The surface this antibody covered was mostly loop: the glutamate- and proline-rich C-terminal tail of a bacterial periplasmic or secreted lipoprotein, together with an adjoining patch of aromatic and basic side chains.

The target sequence was: MNSREIIRRLEKCDFALLRVNGSHHVFGGPHGQRVVVPHHGKGRDIPTGTLRNIFRQAGWAWPPETEEPR

The starting Fv was: VH: EVQLVESGGGLVQPGRSLRLSCTASGFDISERSMDWVRQAPGKGLEWVAEITSMFPGDHTEYAESVKGRFTISRDDSKSIVYLQMNSLRTEDTALYYCTRRWHEPFSYQRNDLIYVWGKGTTVTVSS VL: DIQMTQSPSSVSASVGDRVTITCRASQSIYSALNWYQQKPGKAPKLLIYKTSTLLSGVPSRFSGSGSGTDFTLTISSLQPEDFASYFCQQGLSPPLTFGGGTKVEME

This is the structural model for those sequences.
């Protein structure tokens, strides 16, 4: 998963961009979550450790799954 | 085609050990949460153990009834999940399923479930 | 641990009957309740997840309802292929826990 894909998912979940600090985009969520997404605009996959941290901050279960059970 | 095939079950005496193997095909086990679930004869289902790839390392969890006696592990290159069962008791007698967990993605409210099941392998612990 | 209490343990029914199975959680699980069908000699099969969402290919005679601690699986008109055991399972928090099951048998 790359940062553009994560940002799209956050926005679909009613997260809003609060600020940008360099390459870091800070999002606020409807349950008081704060998610920091490193966004370089190049479509590179986010390292697994960073991705898991983003999921934890968003309150999303790990690992990412398809929208229906498969 | 996604498949899970268990092996290694058998008849053993209390206090002995067995190792179950689960060969996975059609997906990468390092990208999923994998579980063992057991069903005693004529009884319901009991979750036994979980393994999930985390950074760094793996996350493992165990049911209280098996903690300290059972160890879940995996070999990603062979696509095999193991359950090492030590100090077996008669109450461990069950059909053991290898399973793959699913959870609702991108959701604040957690819901974990089991979608992919193997055929199971039978463990009988009896003197 | 969240305990799941399922009732009845068995029901005798005829084709065409409405069958209702209940599941109660020891604490609120919100909507994190899943239902499985198991036929003899087979692994369980997911029917319904998140209380009421039917898995693709599951007949519409199956429905799920409830929230919090009390949940219901309903088969509106029992078919011959529906004689099986049914299990609820909470998915909110580890360890994953299952109800004791309900065997639906031909009267």
């Amino acid at each position: 998963m790359n940062s553009r894909e994560i940002i799209r998912r956050l926005e679909k979940c009613d997260f809003a961009l609060l600020r940008v600090n360099g390459s870091h985009h800070v999002f606020g969520g409807p349950h008081g979550q704060r998610v920091v997404v490193p966004h370089h605009g190049k479509g590179r996959d986010i390292p697994t450790g960073t991705l898991r941290n983003i999921f934890r901050q968003a309150g999303w279960a790990w690992p990412p799954e398809t929208e229906e059970p498969r | 085609e996604v498949q899970l095939v268990e092996s290694g079950g058998g008849l053993v005496q209390p206090g002995r050990s067995l190792r179950l193997s689960c060969t996975a095909s059609g997906f990468d086990i390092s990208e999923r949460s994998m579980d063992w679930v057991r069903q005693a004869p004529g009884k319901g289902l009991e979750w036994v153990a979980e393994i999930t790839s985390m950074f760094p390392g793996d996350h493992t969890e165990y049911a209280e009834s098996v903690k300290g006696r059972f160890t879940i592990s995996r070999d990603d290159s062979k696509s095999i999940v193991y359950l090492q069962m030590n100090s077996l008791r008669t109450e461990d007698t069950a059909l053991y399923y290898c399973t793959r967990r699913w959870h609702e993605p991108f959701s604040y409210q957690r819901n974990d479930l089991i979608y992919v099941w193997g055929k199971g392998t039978t463990v009988t612990v009896s003197s | 641990d969240i305990q799941m209490t399922q009732s009845p343990s068995s029901v005798s029914a005829s084709v065409g009957d409405r069958v209702t199975i209940t599941c109660r959680a020891s604490q609120s699980i919100y909507s994190a309740l899943n239902w499985y069908q198991q036929k003899p000699g087979k692994a369980p099969k997911l029917l319904i997840y998140k209380t009421s969402t039917l898995l693709s290919g599951v007949p519409s005679r199956f429905s799920g309802s409830g929230s919090g601690t009390d949940f219901t699986l309903t088969i509106s008109s029992l078919q011959p292929e529906d004689f099986a055991s049914y299990f609820c399972q909470q998915g909110l928090s580890p360890p994953l826990t299952f109800g004791g099951g309900t065997k639906v048998e031909m009267e």

Numbering ran sequentially along each chain. All structures and binding effects were computed, not measured. Each candidate carried one substitution in the template, the best design up to that point.

The first candidate was heavy R110L, in CDR-H3, where the arginine had no steady target contact. Predicted affinity was severely compromised. No reliable pose emerged, and direct contacts did not explain the loss.

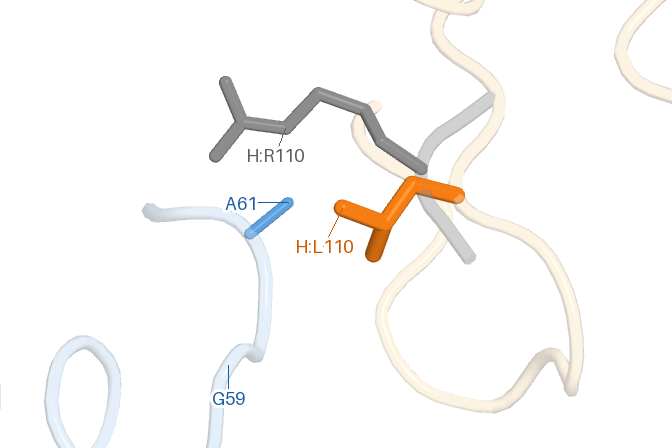
Heavy R110L is laid onto the template's pose near target G59 and A61, with the old side chain gray, the new one orange and target residues blue. These views use one predicted model apiece and draw its polar contacts as dashes; a bond that most other predictions lack is treated as absent in the text.

Heavy V116E replaced a CDR-H3 valine that grazed target R70. It was flagged as likely to bind far more loosely than the template. The complex could not be modelled confidently; a charge at the loop's base may have disturbed its packing, despite the nearby arginine.

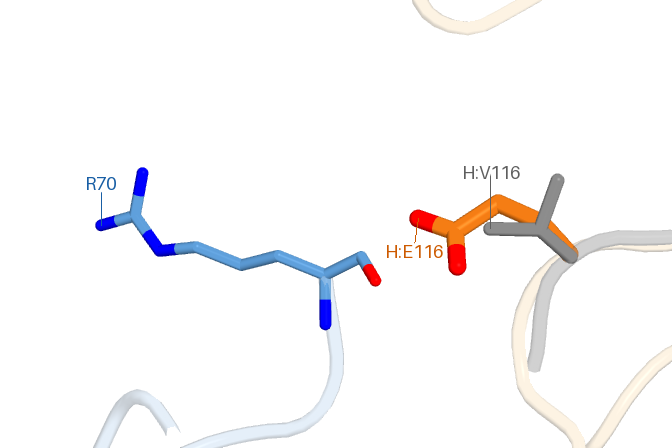
Heavy V116E is laid onto the template's pose beside target R70.

Heavy Y108P removed a CDR-H3 ring that lay against target H31 and Q33. The prediction placed it far below the template, with no dependable pose. Proline both removes the aromatic surface and constrains the backbone, and either could have mattered.

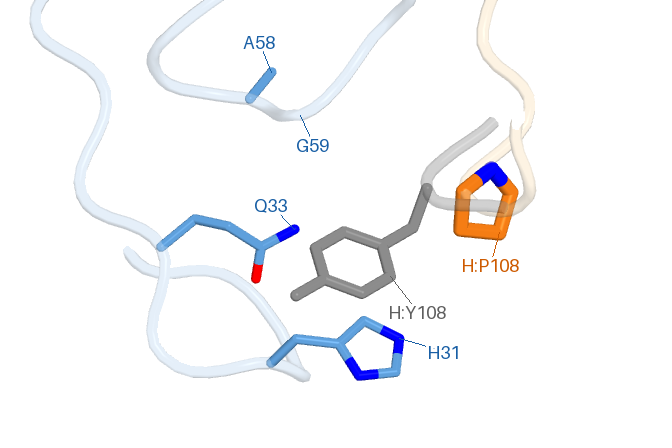
Heavy Y108P is laid onto the template's pose near target H31, Q33, A58 and G59.

Heavy H103F changed a CDR-H3 histidine that hydrogen-bonded to the backbone of target A61 and P63 and touched both, along with W62 and E65. Modelled affinity fell sharply, and the pose was uncertain. A phenyl ring cannot make those hydrogen bonds, which plausibly left it mismatched to exposed backbone.

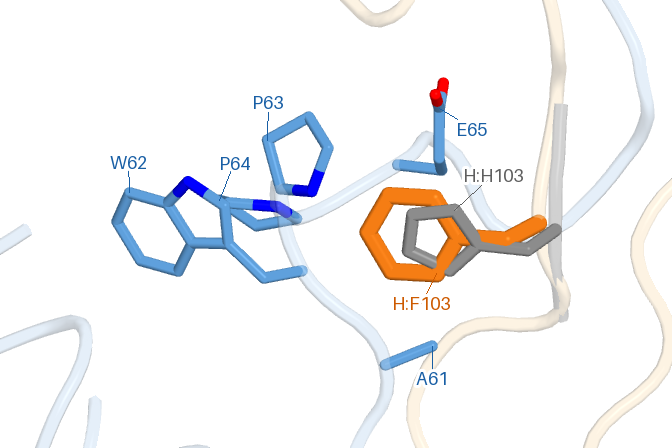
Heavy H103F is laid onto the template's pose along target A61 through E65.

Light L55V shortened a CDR-L2 leucine resting on target P69. It was predicted to bind more loosely than the template. Valine met target R70 instead, while heavy R100 and W102 lost their hydrogen bonds to the backbone of target R70 and T66, respectively, and heavy P105 left target E67. The shorter side chain apparently let the tail settle differently.

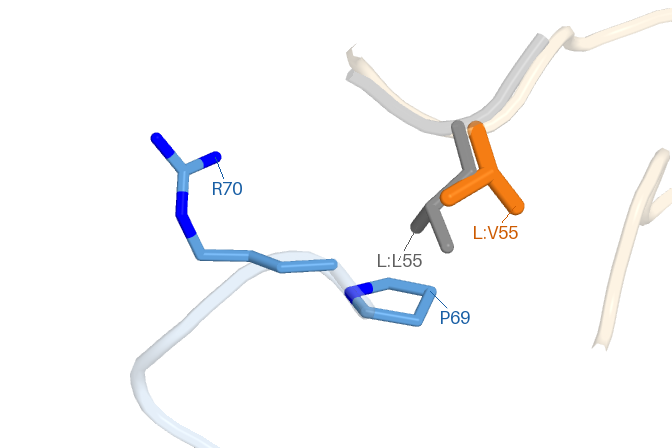
Light L55V is shown with target P69 and R70.

Heavy W102E replaced the CDR-H3 tryptophan that lay against target E65, E68 and P69 and hydrogen-bonded to the backbone of T66 and E68. The calculation put it far below the template and gave no trustworthy pose. It probably suffered both from losing a broad ring and from bringing negative charge to an acidic tail.

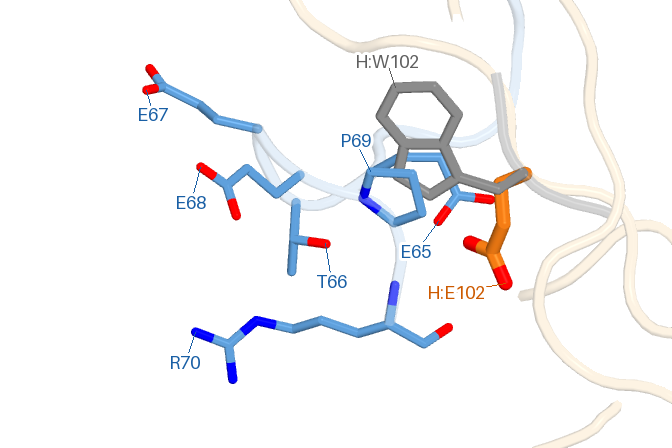
Heavy W102E is laid onto the template's pose along target E65 through R70.

Heavy L113T altered a CDR-H3 leucine that also touched target P69. Predicted affinity was badly compromised, and no binding mode was clear. Threonine, shorter and more polar, presumably covered the proline ring poorly.

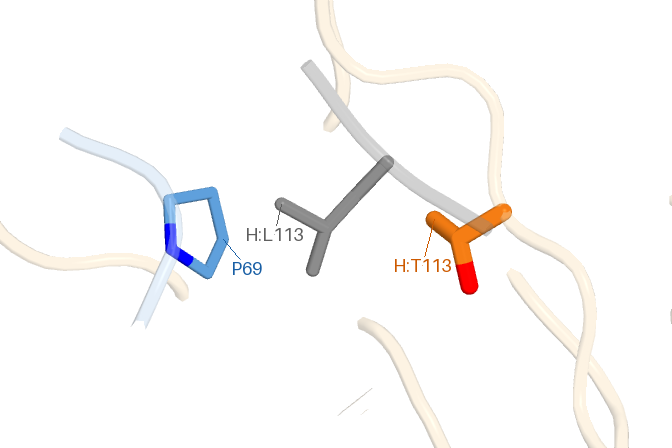
Heavy L113T is shown beside target P69.

Heavy P56E changed a CDR-H2 proline with no persistent target contact. It was flagged as a tighter predicted binder and became the template. The glutamate only brushed target R52 and W62, but heavy F55 gained contact with target P63, and heavy F106 with target P64. Heavy H103 lost its hydrogen bonds to target A61 and P63 and its contact with W62. A freer backbone or attraction to target R52 may have favored this rearrangement, though no salt bridge appeared.

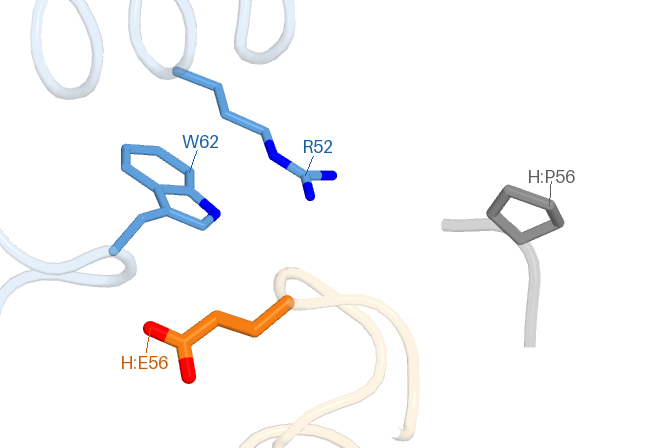
Heavy P56E is shown near target R52 and W62, with the old binder laid onto the new pose.

On that background, heavy F106L replaced a CDR-H3 phenylalanine nestled among target M1, R9, F55, W60 and P64. The prediction ranked it far below the template, without a convincing pose. Leucine kept the hydrophobicity, so this patch seemed to need the reach or flat face of a ring.

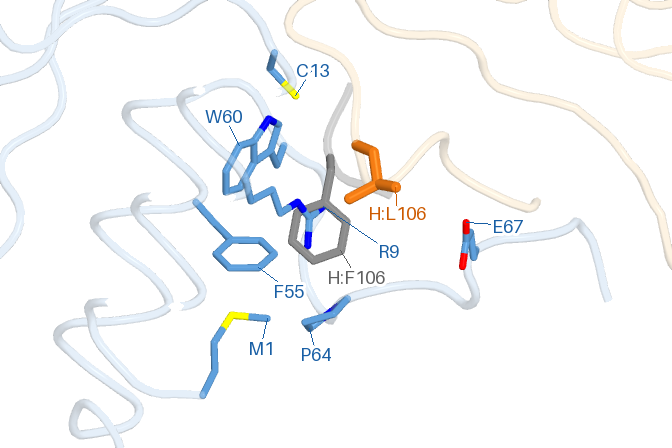
Heavy F106L is shown among target M1, R9, F55, W60 and P64.

Heavy P105D changed the neighboring proline, which then sat against target P64 and E65. Computed affinity dropped steeply, and the complex was poorly defined. Aspartate may have relaxed the loop's shape while repelling the tail's glutamates.

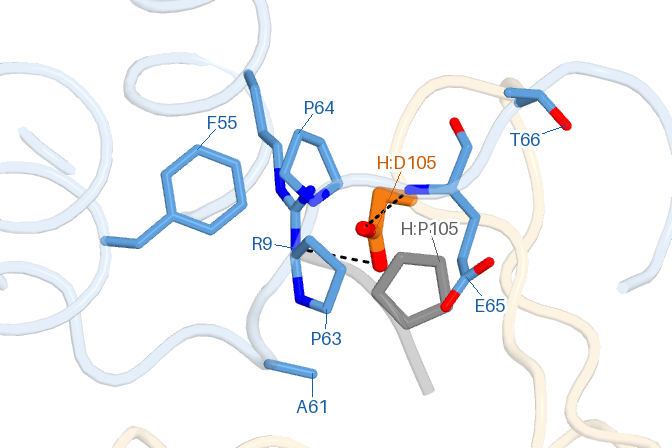
Heavy P105D is shown with target residues including P64, E65 and T66.

Heavy Y108P was then made in the template carrying P56E, where the tyrosine still touched target H31 and Q33. It was expected to bind more loosely. This time a pose emerged, with proline merely skimming target C13, Q33, A58, G59 and W60. Those glancing contacts evidently could not replace the tyrosine's packing.

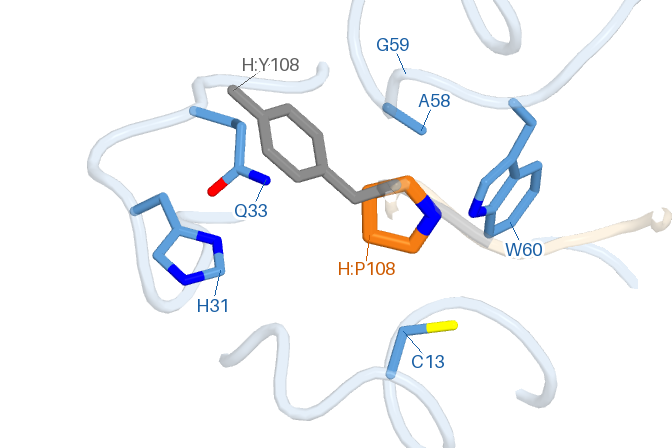
Heavy Y108P is shown with target C13, H31, Q33, A58, G59 and W60.

Heavy R32Y replaced a CDR-H1 arginine that formed a salt bridge with target E65. Modelling placed it about level with the template, and it was not kept. Tyrosine only grazed that glutamate, but heavy H103 gained packing against target P63 and E65 and a hydrogen bond to the P63 backbone, perhaps offsetting the lost bridge.

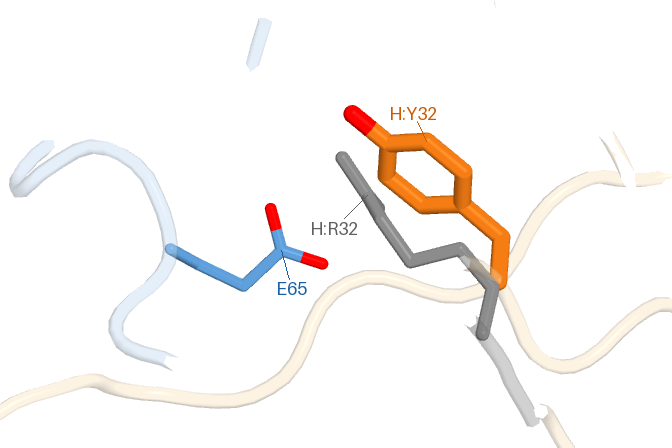
Heavy R32Y is shown beside target E65.

Heavy R110K revisited the CDR-H3 arginine that still lacked a steady target contact. Predicted affinity was essentially unaltered, and the template stayed. Lysine made no lasting contact either. Taken with the earlier leucine, this suggested that a positive or at least polar side chain helped indirectly.

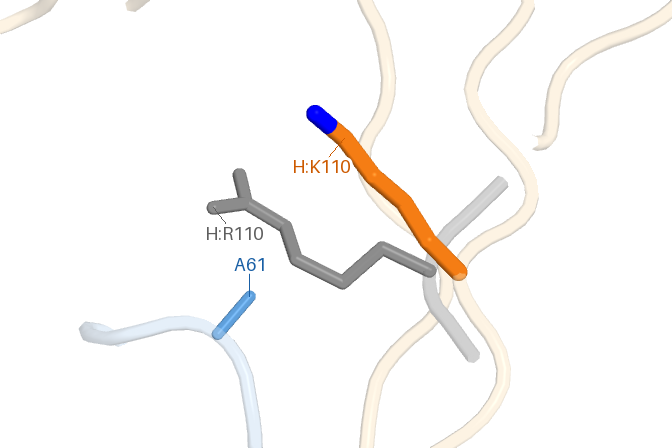
Heavy R110K is shown near target A61.

Heavy L113M again replaced the leucine against target P69. It was flagged as a much looser predicted binder, with no reliable pose. Since hydrophobic methionine fared badly, as threonine had, leucine's particular size and branching probably mattered.

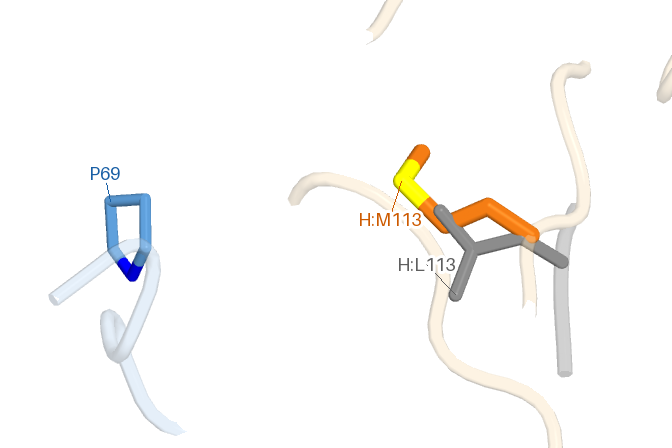
Heavy L113M is shown beside target P69.

Light S56R changed a CDR-L2 serine that hydrogen-bonded to target E68 through both backbone and side chain. The calculation set it far below the template. The pose shifted, with the arginine lying against target R70 and bonding to its backbone. Heavy R100 and W102 lost their bonds to target R70 and T66, and heavy L113 left target P69. The long side chain seemed to gain its contact by displacing the tail.

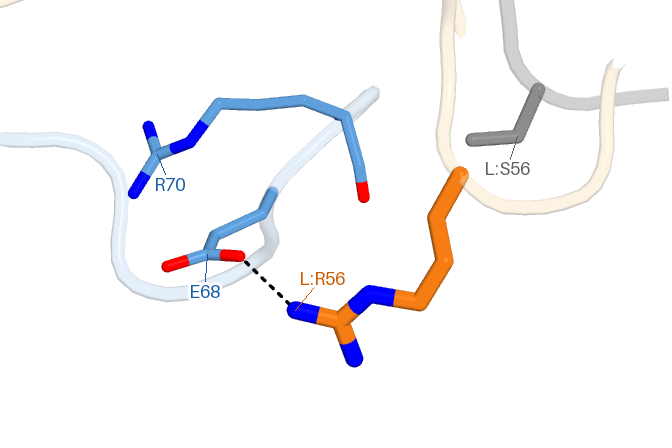
Light S56R is shown with target E68 and R70.

Heavy F106V shrank the phenylalanine that contacted target M1, R9, F55, W60 and P64. Modelled affinity was severely compromised, and no pose was credible. Valine reaches even less far than leucine, again suggesting that an aliphatic side chain of this size could not fill the patch.

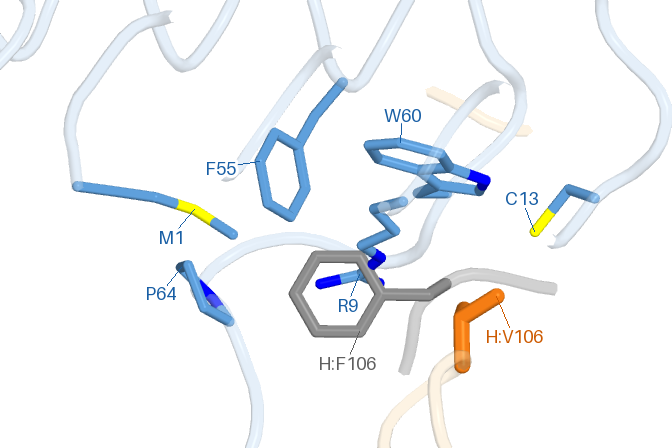
Heavy F106V is shown among target M1, R9, F55, W60 and P64.

Heavy W102Y put a smaller aromatic where tryptophan touched target E65, E68 and P69 and bonded to the T66 backbone. It was predicted to bind far more loosely, and its placement was unresolved. Because neutral tyrosine also fared badly, charge alone could not explain this position; the indole's size and geometry probably counted.

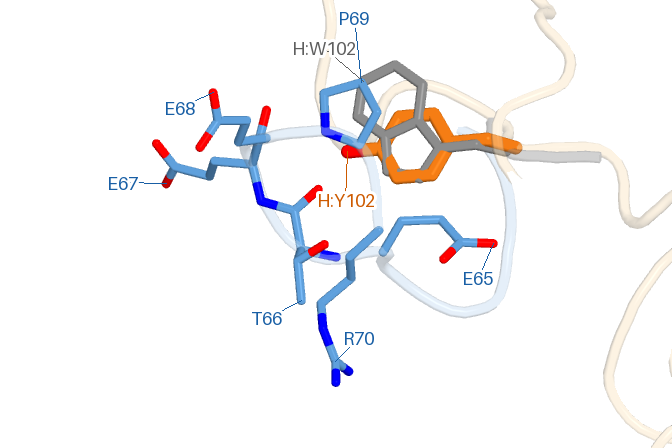
Heavy W102Y is laid onto the template's pose along target E65 through R70.

Heavy R101L replaced a CDR-H3 arginine that only brushed target E65. The prediction placed it above the template, and it was carried forward. Leucine touched that glutamate just as lightly, so contacts did not explain the gain; better packing within the antibody was one possibility.

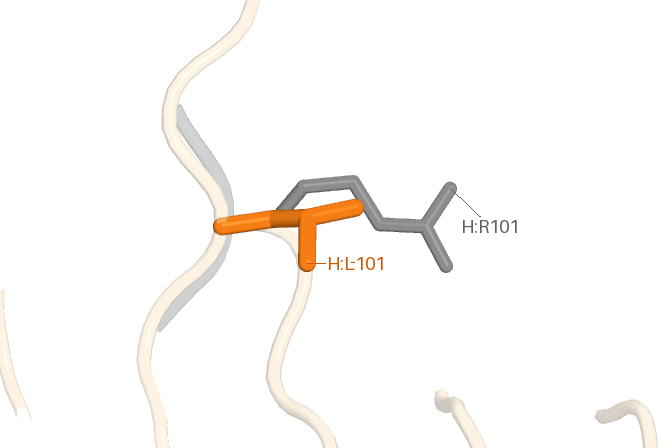
Heavy R101L is shown with no target residue close enough to draw.

The best design overall combined heavy P56E and R101L. It ranked far above the start in predicted binding, with a moderately confident interface.

Its sequence was: VH: EVQLVESGGGLVQPGRSLRLSCTASGFDISERSMDWVRQAPGKGLEWVAEITSMFEGDHTEYAESVKGRFTISRDDSKSIVYLQMNSLRTEDTALYYCTRLWHEPFSYQRNDLIYVWGKGTTVTVSS VL: DIQMTQSPSSVSASVGDRVTITCRASQSIYSALNWYQQKPGKAPKLLIYKTSTLLSGVPSRFSGSGSGTDFTLTISSLQPEDFASYFCQQGLSPPLTFGGGTKVEME

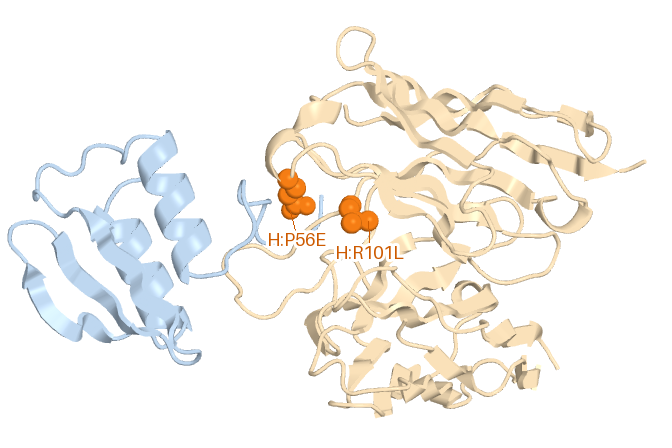
The whole final complex is shown with the target pale blue, the binder pale orange and the side chains at heavy P56E and R101L as orange spheres.

The predictions favored a binder that held the target's tail between both chains. That meant tryptophan at heavy 102 along target E65 to P69, proline at heavy 105, and a small hydrogen-bonding serine at light 56 for target E68. Leucines at heavy 113 and light 55 suited target P69. Heavy Y115 and light L46 and Y49 also surrounded that proline, and heavy R100 bonded to the target R70 backbone, though these were never varied. Beside the tail, the models favored aromatic rings: heavy F106 against target F55 and W60, and heavy Y108 against target H31 and Q33.

At the margins, they preferred glutamate to proline at heavy 56 and leucine to arginine at heavy 101, and accepted arginine or lysine at heavy 110 and arginine or tyrosine at heavy 32. They argued against acidic residues at heavy 102, 105 and 116, phenylalanine at heavy 103, leucine at heavy 110 and arginine at light 56, and against even conservative swaps of the central aromatics or the tested leucines around target P69.